# Designing a nanobody against an Actinomycetes PH domain protein

The target is a PH (Pleckstrin Homology) domain-containing protein from Actinomycetes.

Target sequence: MPSIELDRERSVLRVTFSAFERLMMLRRRPLEVPFAAVTTVSAEPGWTSQVLGIRKGLVVSGYLKLATFRHPDGTRRLVTMRRGRPLLRIRLSQQTYDELLLSTPEAPALATALDRARGVSS

Starting nanobody, numbered sequentially along its chain: QLQLVESGGGLVQAGGSMRLSCAASGSIINYVDGWHRQAPGKQRELVAAIFRDVTLYDDSVKGRFTISRDNTKNTVYLQMNSLKVEDTAVYYCARIAYGYGGNLRYWGQGTQVTVSS

Here is the predicted structure of the unmutated complex.
Amino acid sequence: MPSIELDRERSVLRVTFSAFERLMMLRRRPLEVPFAAVTTVSAEPGWTSQVLGIRKGLVVSGYLKLATFRHPDGTRRLVTMRRGRPLLRIRLSQQTYDELLLSTPEAPALATALDRARGVSS
Amino acid sequence: QLQLVESGGGLVQAGGSMRLSCAASGSIINYVDGWHRQAPGKQRELVAAIFRDVTLYDDSVKGRFTISRDNTKNTVYLQMNSLKVEDTAVYYCARIAYGYGGNLRYWGQGTQVTVSS
């Protein structure tokens, strides 16, 4: 699963991927997103059945998604989602991705912390 | 035509070791090789995956299981150490096509692993 941290000194959310995740999603560097770019953040109890669109990466049905998606409406998502883990949903403005879907045990705590941090930096 | 054949399963005492093999026929280009398992009454879950030299493990098996691939034999292995009763399941090898719209998946027939206490 990805490592997710709030860098309050630089006012960015940093998502660091494992080597396997980077290979599946064709990423070389951590994803950094300014707090000011976050429009909403929430935690969900687990897996979403939401239709995400055309994918690039790995999907193991009902268990794992390590992929980027482009929905027919143009929405772009980066998804690291795993069965049995809470889901952190982050909507963004003016970034490469419109939404991040990230499974982590700490999703509720991160949602609260990021919502607070984005309000201060906005 | 891609066929996957598992071998190496059976009965083993808790704390023991076992090695599963998955022999494949056909192309190996652009497939993620993996081992999945299904315990009674549970959904099939990914145990380990390998693409090129990079691996992924389920948290429940990290440090105990090792996936590897021998490209010259077109064979994927799962070395299972420090086995627990909870590891009891039918183990399936799989190849999953990687890329845009990569929905092609190939499964073996499965091999039973039973860990007794």
């Amino acid at each position: 699963m990805p490592s997710i941290e709030l860098d309050r000194e630089r006012s960015v959310l940093r998502v660091t991927f494992s080597a396997f995740e980077r290979l599946m999603m064709l990423r070389r560097r951590p994803l950094e997103v300014p707090f000011a770019a976050v429009t909403t953040v929430s935690a969900e109890p687990g897996w979403t059945s939401q239709v995400l669109g055309i994918r690039k990466g790995l999907v193991v049905s009902g268990y794992l998604k390590l992929a980027t998606f482009r929905h027919p409406d143009g929405t772009r998502r980066l998804v690291t989602m795993r069965r049995g883990r809470p889901l952190l949903r982050i909507r963004l403005s003016q970034q490469t991705y419109d939404e991040l879907l990230l499974s982590t045990p700490e999703a509720p705590a991160l949602a609260t912390a990021l919502d607070r941090a984005r309000g201060v930096s906005s | 035509q891609l066929q996957l054949v598992e071998s190496g399963g059976g009965l083993v005492q808790a704390g023991g070791s076992m090695r599963l093999s998955c022999a494949a026929s056909g192309s190996i280009i652009n497939y993620v090789d993996g081992w999945h398992r299904q315990a009674p009454g549970k959904q099939r879950e990914l145990v380990a995956a390998i693409f090129r030299d990079v691996t992924l493990y389920d948290d429940s098996v990290k440090g105990r299981f090792t996936i590897s691939r021998d490209n010259t034999k077109n064979t994927v292995y799962l070395q299972m150490n420090s086995l627990k009763v909870e590891d009891t399941a039918v183990y399936y090898c799989a190849r999953i096509a990687y890329g845009y719209g990569g929905n092609l998946r190939y499964w073996g027939q499965g091999t039973q692993v039973t860990v007794s206490s």

Every structure and outcome here comes from computation, and no affinity has been measured.

## The far end of CDR3

The binder's Arg105 hydrogen-bonds to the backbone of target Val59, but lies near another positive charge, target Arg55. What does R105V do?

Prediction: The ranking holds steady, and the starting design remains the baseline. Val105 makes no lasting contact, so relief from repulsion may offset the lost hydrogen bond.

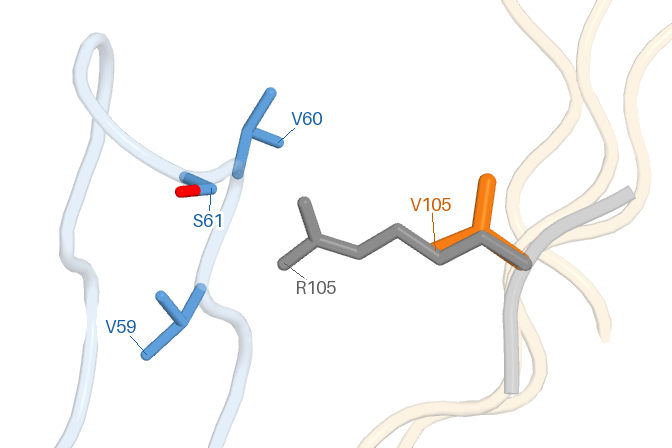
R105V near target Val59, Val60 and Ser61, with the old side chain gray, the new one orange and target residues blue. The close-ups each come from a single predicted structure, whose polar contacts are dashed; the description keeps to bonds found in a majority of the models.

## CDR2 and the target helix

In CDR2, Val54 rests against target Ala19, Phe20 and Leu23, while Ala97 in CDR3 has no stable partner. How does V54A/A97P fare?

Prediction: The modelled interface improves, and this becomes the baseline. Ala54 keeps Ala19 and Phe20 but leaves Leu23, and Pro97 makes no steady contact. A smaller residue may fit the helix better, or proline may stiffen CDR3; this design cannot separate the two.

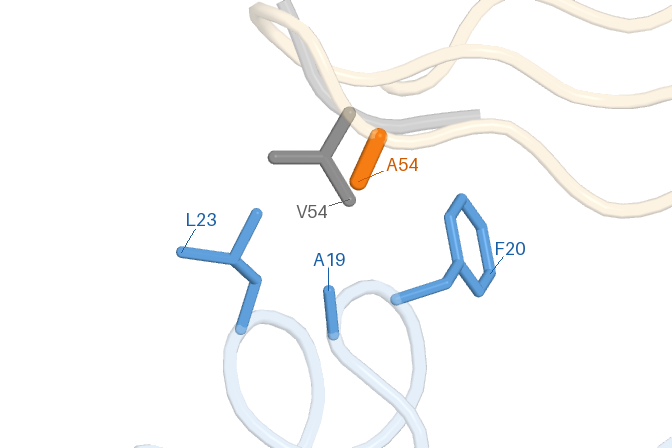
V54A beside target Ala19, Phe20 and Leu23.

Arg52 in CDR2 only grazes target Leu23. What follows from R52L?

Prediction: The design ranks about the same, so Arg52 stays. Leucine does settle against Leu23, but this hydrophobic contact brings no evident gain.

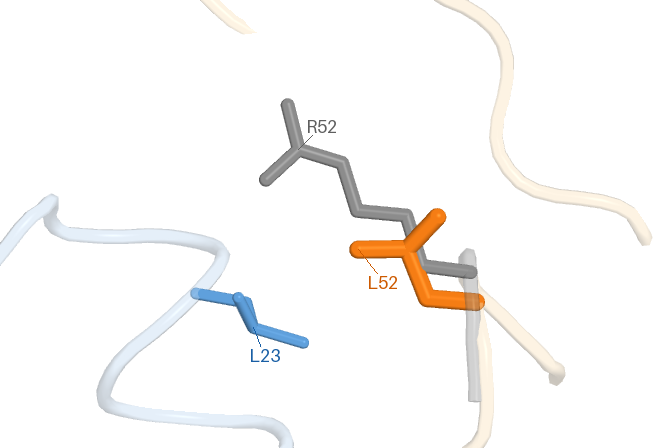
R52L beside target Leu23.

The binder's Ala54 touches target Ala19 and Phe20. How does A54I compare?

Prediction: It ranks lower, and alanine is kept. Isoleucine holds both contacts and reaches target Leu23, as valine did. Added bulk probably crowds the helix, even though it touches more of it.

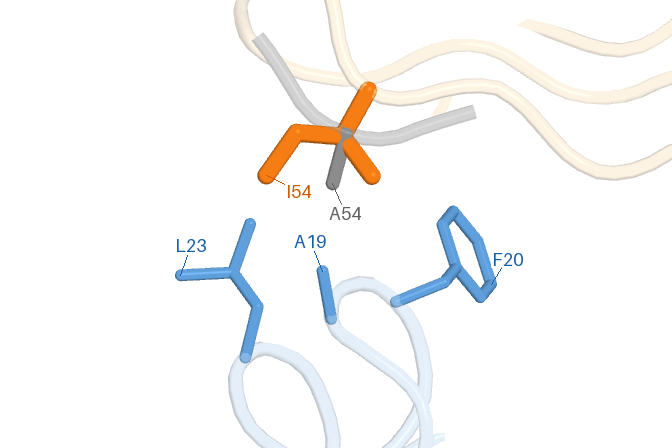
A54I with target Ala19, Phe20 and Leu23.

With Ala54 on that same pair, and Gly102 in CDR3 brushing target Arg55, what comes of A54M/G102W?

Prediction: The modelled interface deteriorates sharply, and both mutations are dropped. The binder cannot be placed reliably, leaving no contacts to interpret. Crowding is plausible, but either mutation could be responsible.

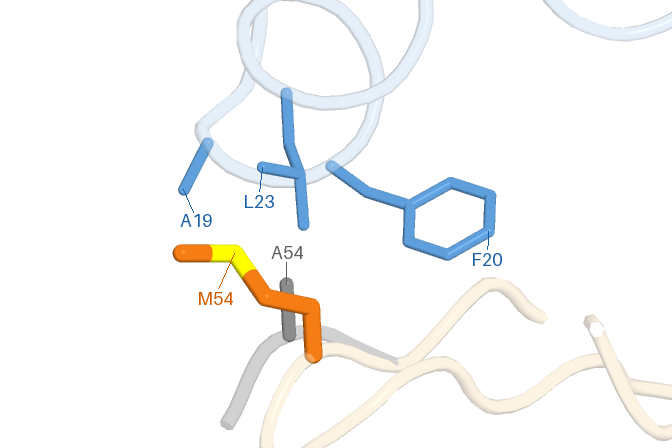
A54M with target Ala19, Phe20 and Leu23.

## CDR3 and the target's basic strand

The binder's Gly99 shares a backbone-to-backbone hydrogen bond with target Gly57. What happens with G99W?

Prediction: The ranking hardly moves, and the baseline stands. Tryptophan lies against target Leu26 and Lys56 instead, apparently an even trade of a hydrogen bond for side-chain packing.

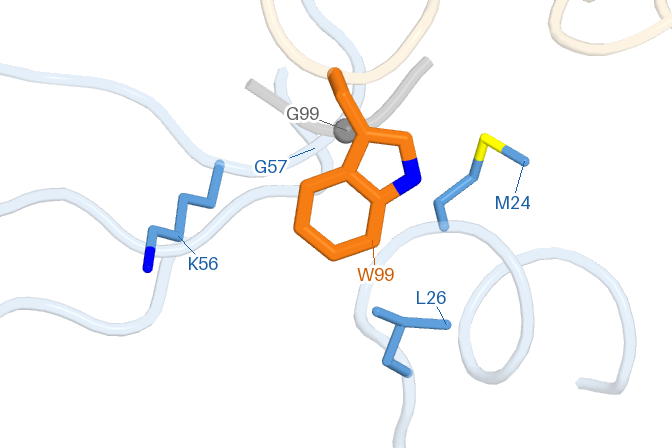
G99W among target Met24, Leu26, Lys56 and Gly57.

Next along the loop, Tyr100 makes glancing contact with target Arg55. Does Y100N matter?

Prediction: The design is level with the baseline and is not kept. Asparagine leans on target Lys56, and the aromatic ring seems dispensable in this setting.

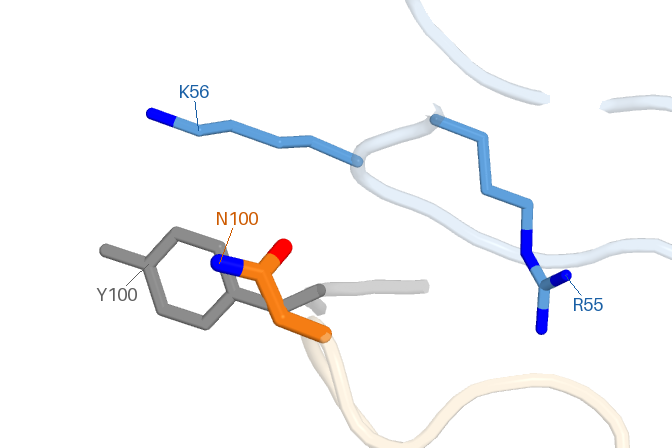
Y100N near target Arg55 and Lys56.

The binder's Arg105 still hydrogen-bonds to the backbone of target Val59. What does reversing its charge with R105D do?

Prediction: The design ranks higher and becomes the baseline, although Asp105 has no steady target contact. A negative charge may suit a strand carrying target Arg55 and Lys56. That inference fits the lack of gain from neutral valine, though valine was tried on an earlier baseline.

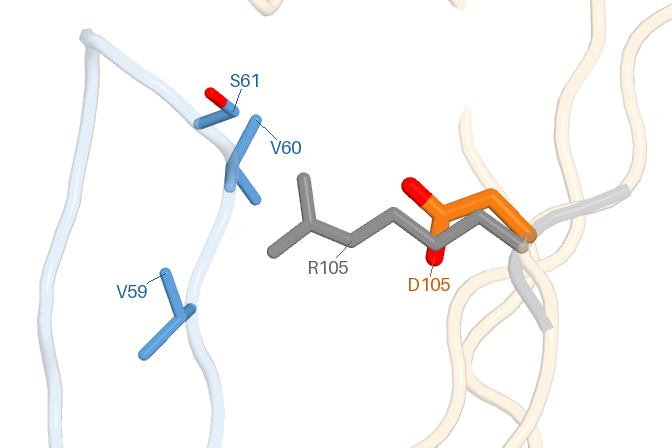
R105D near target Val59, Val60 and Ser61.

The backbone of binder Pro97 now hydrogen-bonds to target Arg55, and its neighbour Tyr98 sits against target Met24 and Leu58. Where does P97T/Y98W land?

Prediction: It roughly ties, and neither mutation is carried forward. Thr97 preserves the backbone bond, which evidently does not require proline. Trp98 bonds to the backbone of target Met24 and contacts Met24, Leu26 and Gly57. Elsewhere, binder Gln43 gains packing with target Arg83, while binder Ile96 loses target Val60.

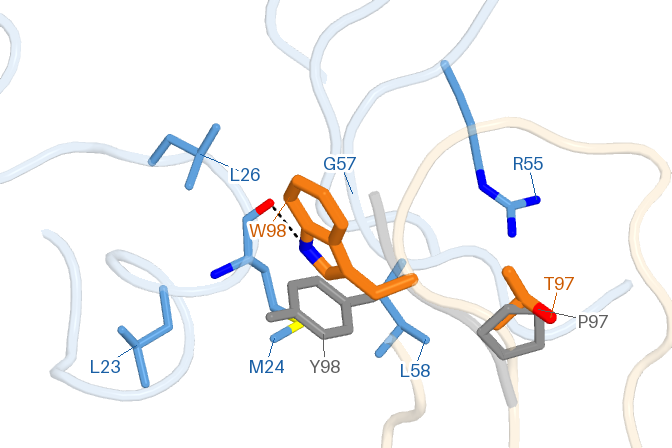
P97T/Y98W with target Leu23, Met24, Leu26, Arg55, Gly57 and Leu58.

## The polar edge around target Tyr63

Asp58 in CDR2 hydrogen-bonds to target Tyr63, and Gly101 in CDR3 skims target Arg55. What is the effect of D58Y/G101T?

Prediction: The modelled interface deteriorates, so the baseline is unchanged. Tyr58 only brushes Tyr63, and Thr101 still skims Arg55. Binder Arg44 loses its backbone bond to target Arg83, although binder Asp59 gains a salt bridge to target Arg82 and binder Tyr100 meets target Ile54. The lost hydrogen bonds are a likely cost, but neither mutation is tested alone.

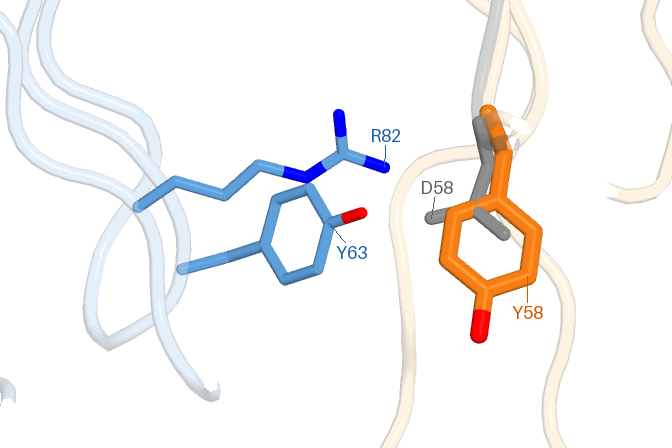
D58Y beside target Tyr63 and Arg82.

## The hydrophobic patch across helix and strand

The binder's Tyr98 spans target Met24 and Leu58. How does Y98V change things?

Prediction: The modelled interface improves, and Val98 joins the baseline. It contacts target Met24 and Gly57. Binder His36, Gln43 and Phe51 gain packing with target Val60, Arg83 and Phe20 respectively, while binder Ile96 leaves Val60. The benefit may come from the whole binder settling differently.

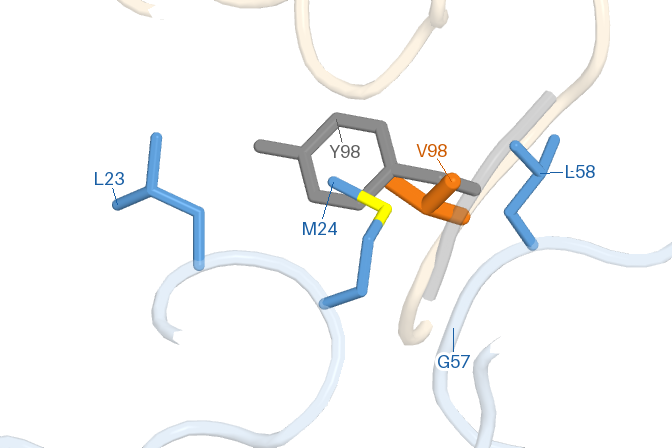
Y98V among target Leu23, Met24, Gly57 and Leu58.

On this baseline, binder Arg52 still scarcely reaches target Leu23. What does R52L do here?

Prediction: Again the ranking is essentially unchanged, and arginine stays. Leucine makes closer contact with Leu23, which appears to count for little on either baseline.

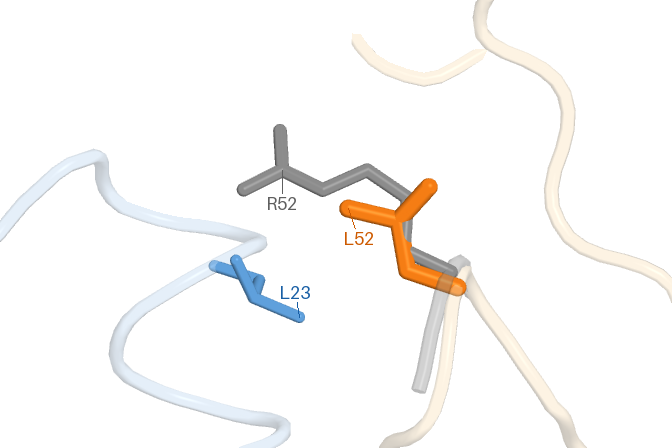
R52L next to target Leu23.

Val32 in CDR1 nestles among target Phe20, Met24 and Leu58. What results from V32Y?

Prediction: The design ranks far lower and is discarded. Tyrosine keeps Phe20 and Leu58 but exchanges Met24 for target Val60. Binder Ile96 and Trp107 also reach Val60, while binder His36 loses it. Contacts from binder Glu45 to target Tyr63 and from binder Ala54 to target Ala19 disappear. The large ring probably overfills a snug site and shifts the binder.

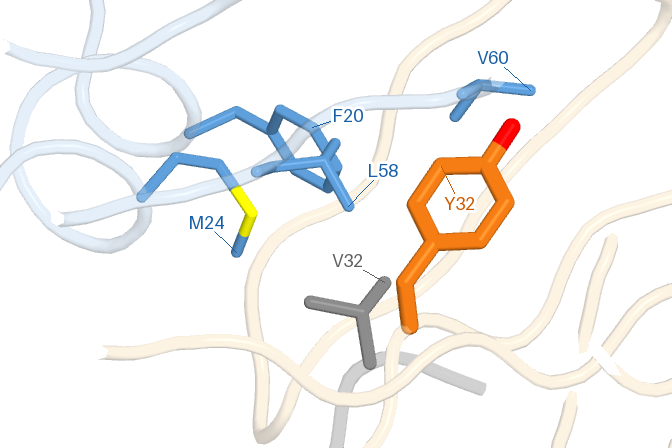
V32Y among target Phe20, Met24, Leu58 and Val60.

The binder's Gly99 now lightly touches target Arg55, Lys56 and Gly57. What about G99I?

Prediction: There is no appreciable change, and glycine remains. Ile99 finds no stable partner. Binder Val98 gains a backbone bond with target Gly57 as binder Tyr100 loses its packing with Lys56, and these shifts may cancel.

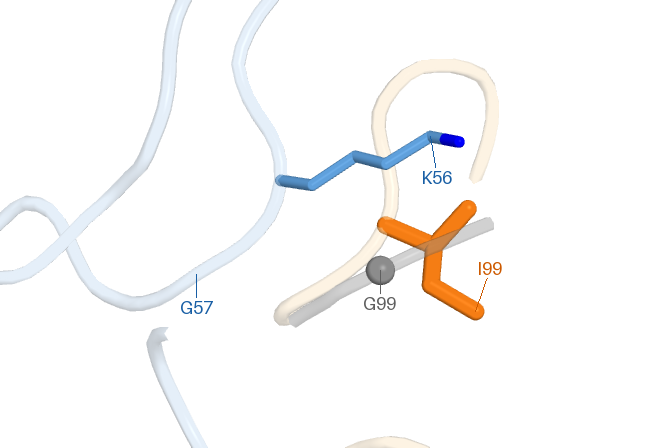
G99I near target Lys56 and Gly57.

Binder Arg52 remains at the fringe of target Leu23. How does the polar, uncharged replacement R52Q perform?

Prediction: It ranks alongside the baseline and is not adopted. Glutamine rests on Leu23 as leucine did, suggesting a position that tolerates varied chemistry.

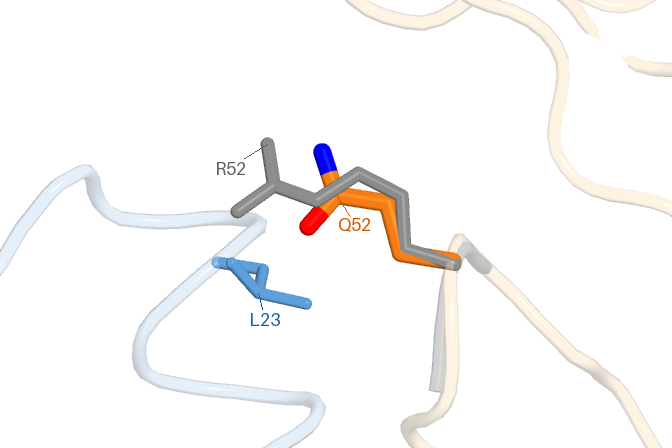
R52Q beside target Leu23.

The binder's Val98 contacts target Met24 and Gly57. Where does V98H rank?

Prediction: The two designs are comparable, and valine is retained. Histidine keeps both contacts, adds target Leu26 and hydrogen-bonds to the backbone of target Leu23. Since a polar ring matches valine, neither small size nor hydrophobicity alone seems to explain the gain over tyrosine.

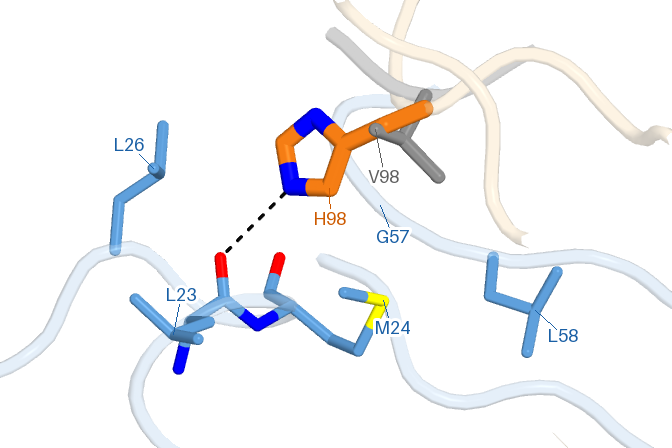
V98H among target Leu23, Met24, Leu26, Gly57 and Leu58.

## The whole interface

The best design carries V54A/A97P/Y98V/R105D. It ranks far higher than the start, and its interface is predicted with confidence.

Final sequence: QLQLVESGGGLVQAGGSMRLSCAASGSIINYVDGWHRQAPGKQRELVAAIFRDATLYDDSVKGRFTISRDNTKNTVYLQMNSLKVEDTAVYYCARIPVGYGGNLDYWGQGTQVTVSS

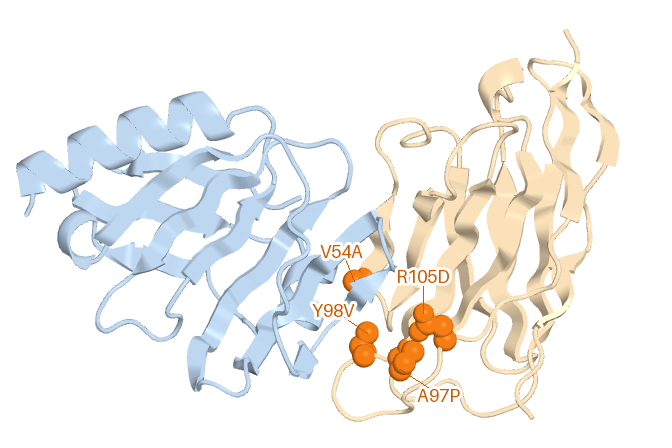
The final complex, with the target pale blue, the binder pale orange and the side chains that differ from the start as orange spheres.

The predictions favor a binder that covers target Phe20, Leu23, Met24 and Leu58 with hydrophobic side chains, here Val32, Ala49, Phe51, Ala54, Leu56, Ile96 and Val98. Binder positions 32 and 54 do best with compact residues, and 98 accepts valine or histidine.

Around that core, they favor polar partners. Binder Asp58 pairs with target Tyr63 and Arg82, framework Gln43 and Arg44 bond to target Arg83, and CDR3 bonds to target Arg55 and Lys56. The framework also supplies packing, with His36 on target Val60 and Glu45 and Leu46 on target Tyr63. Aspartate is preferred at binder position 105, even without a direct contact.

The replacements tried at binder positions 52, 99 and 100 make little difference. The predictions argue against added bulk at 32 and 54 and, less certainly because they come only in paired mutations, against giving up Asp58 or enlarging Gly101 or Gly102.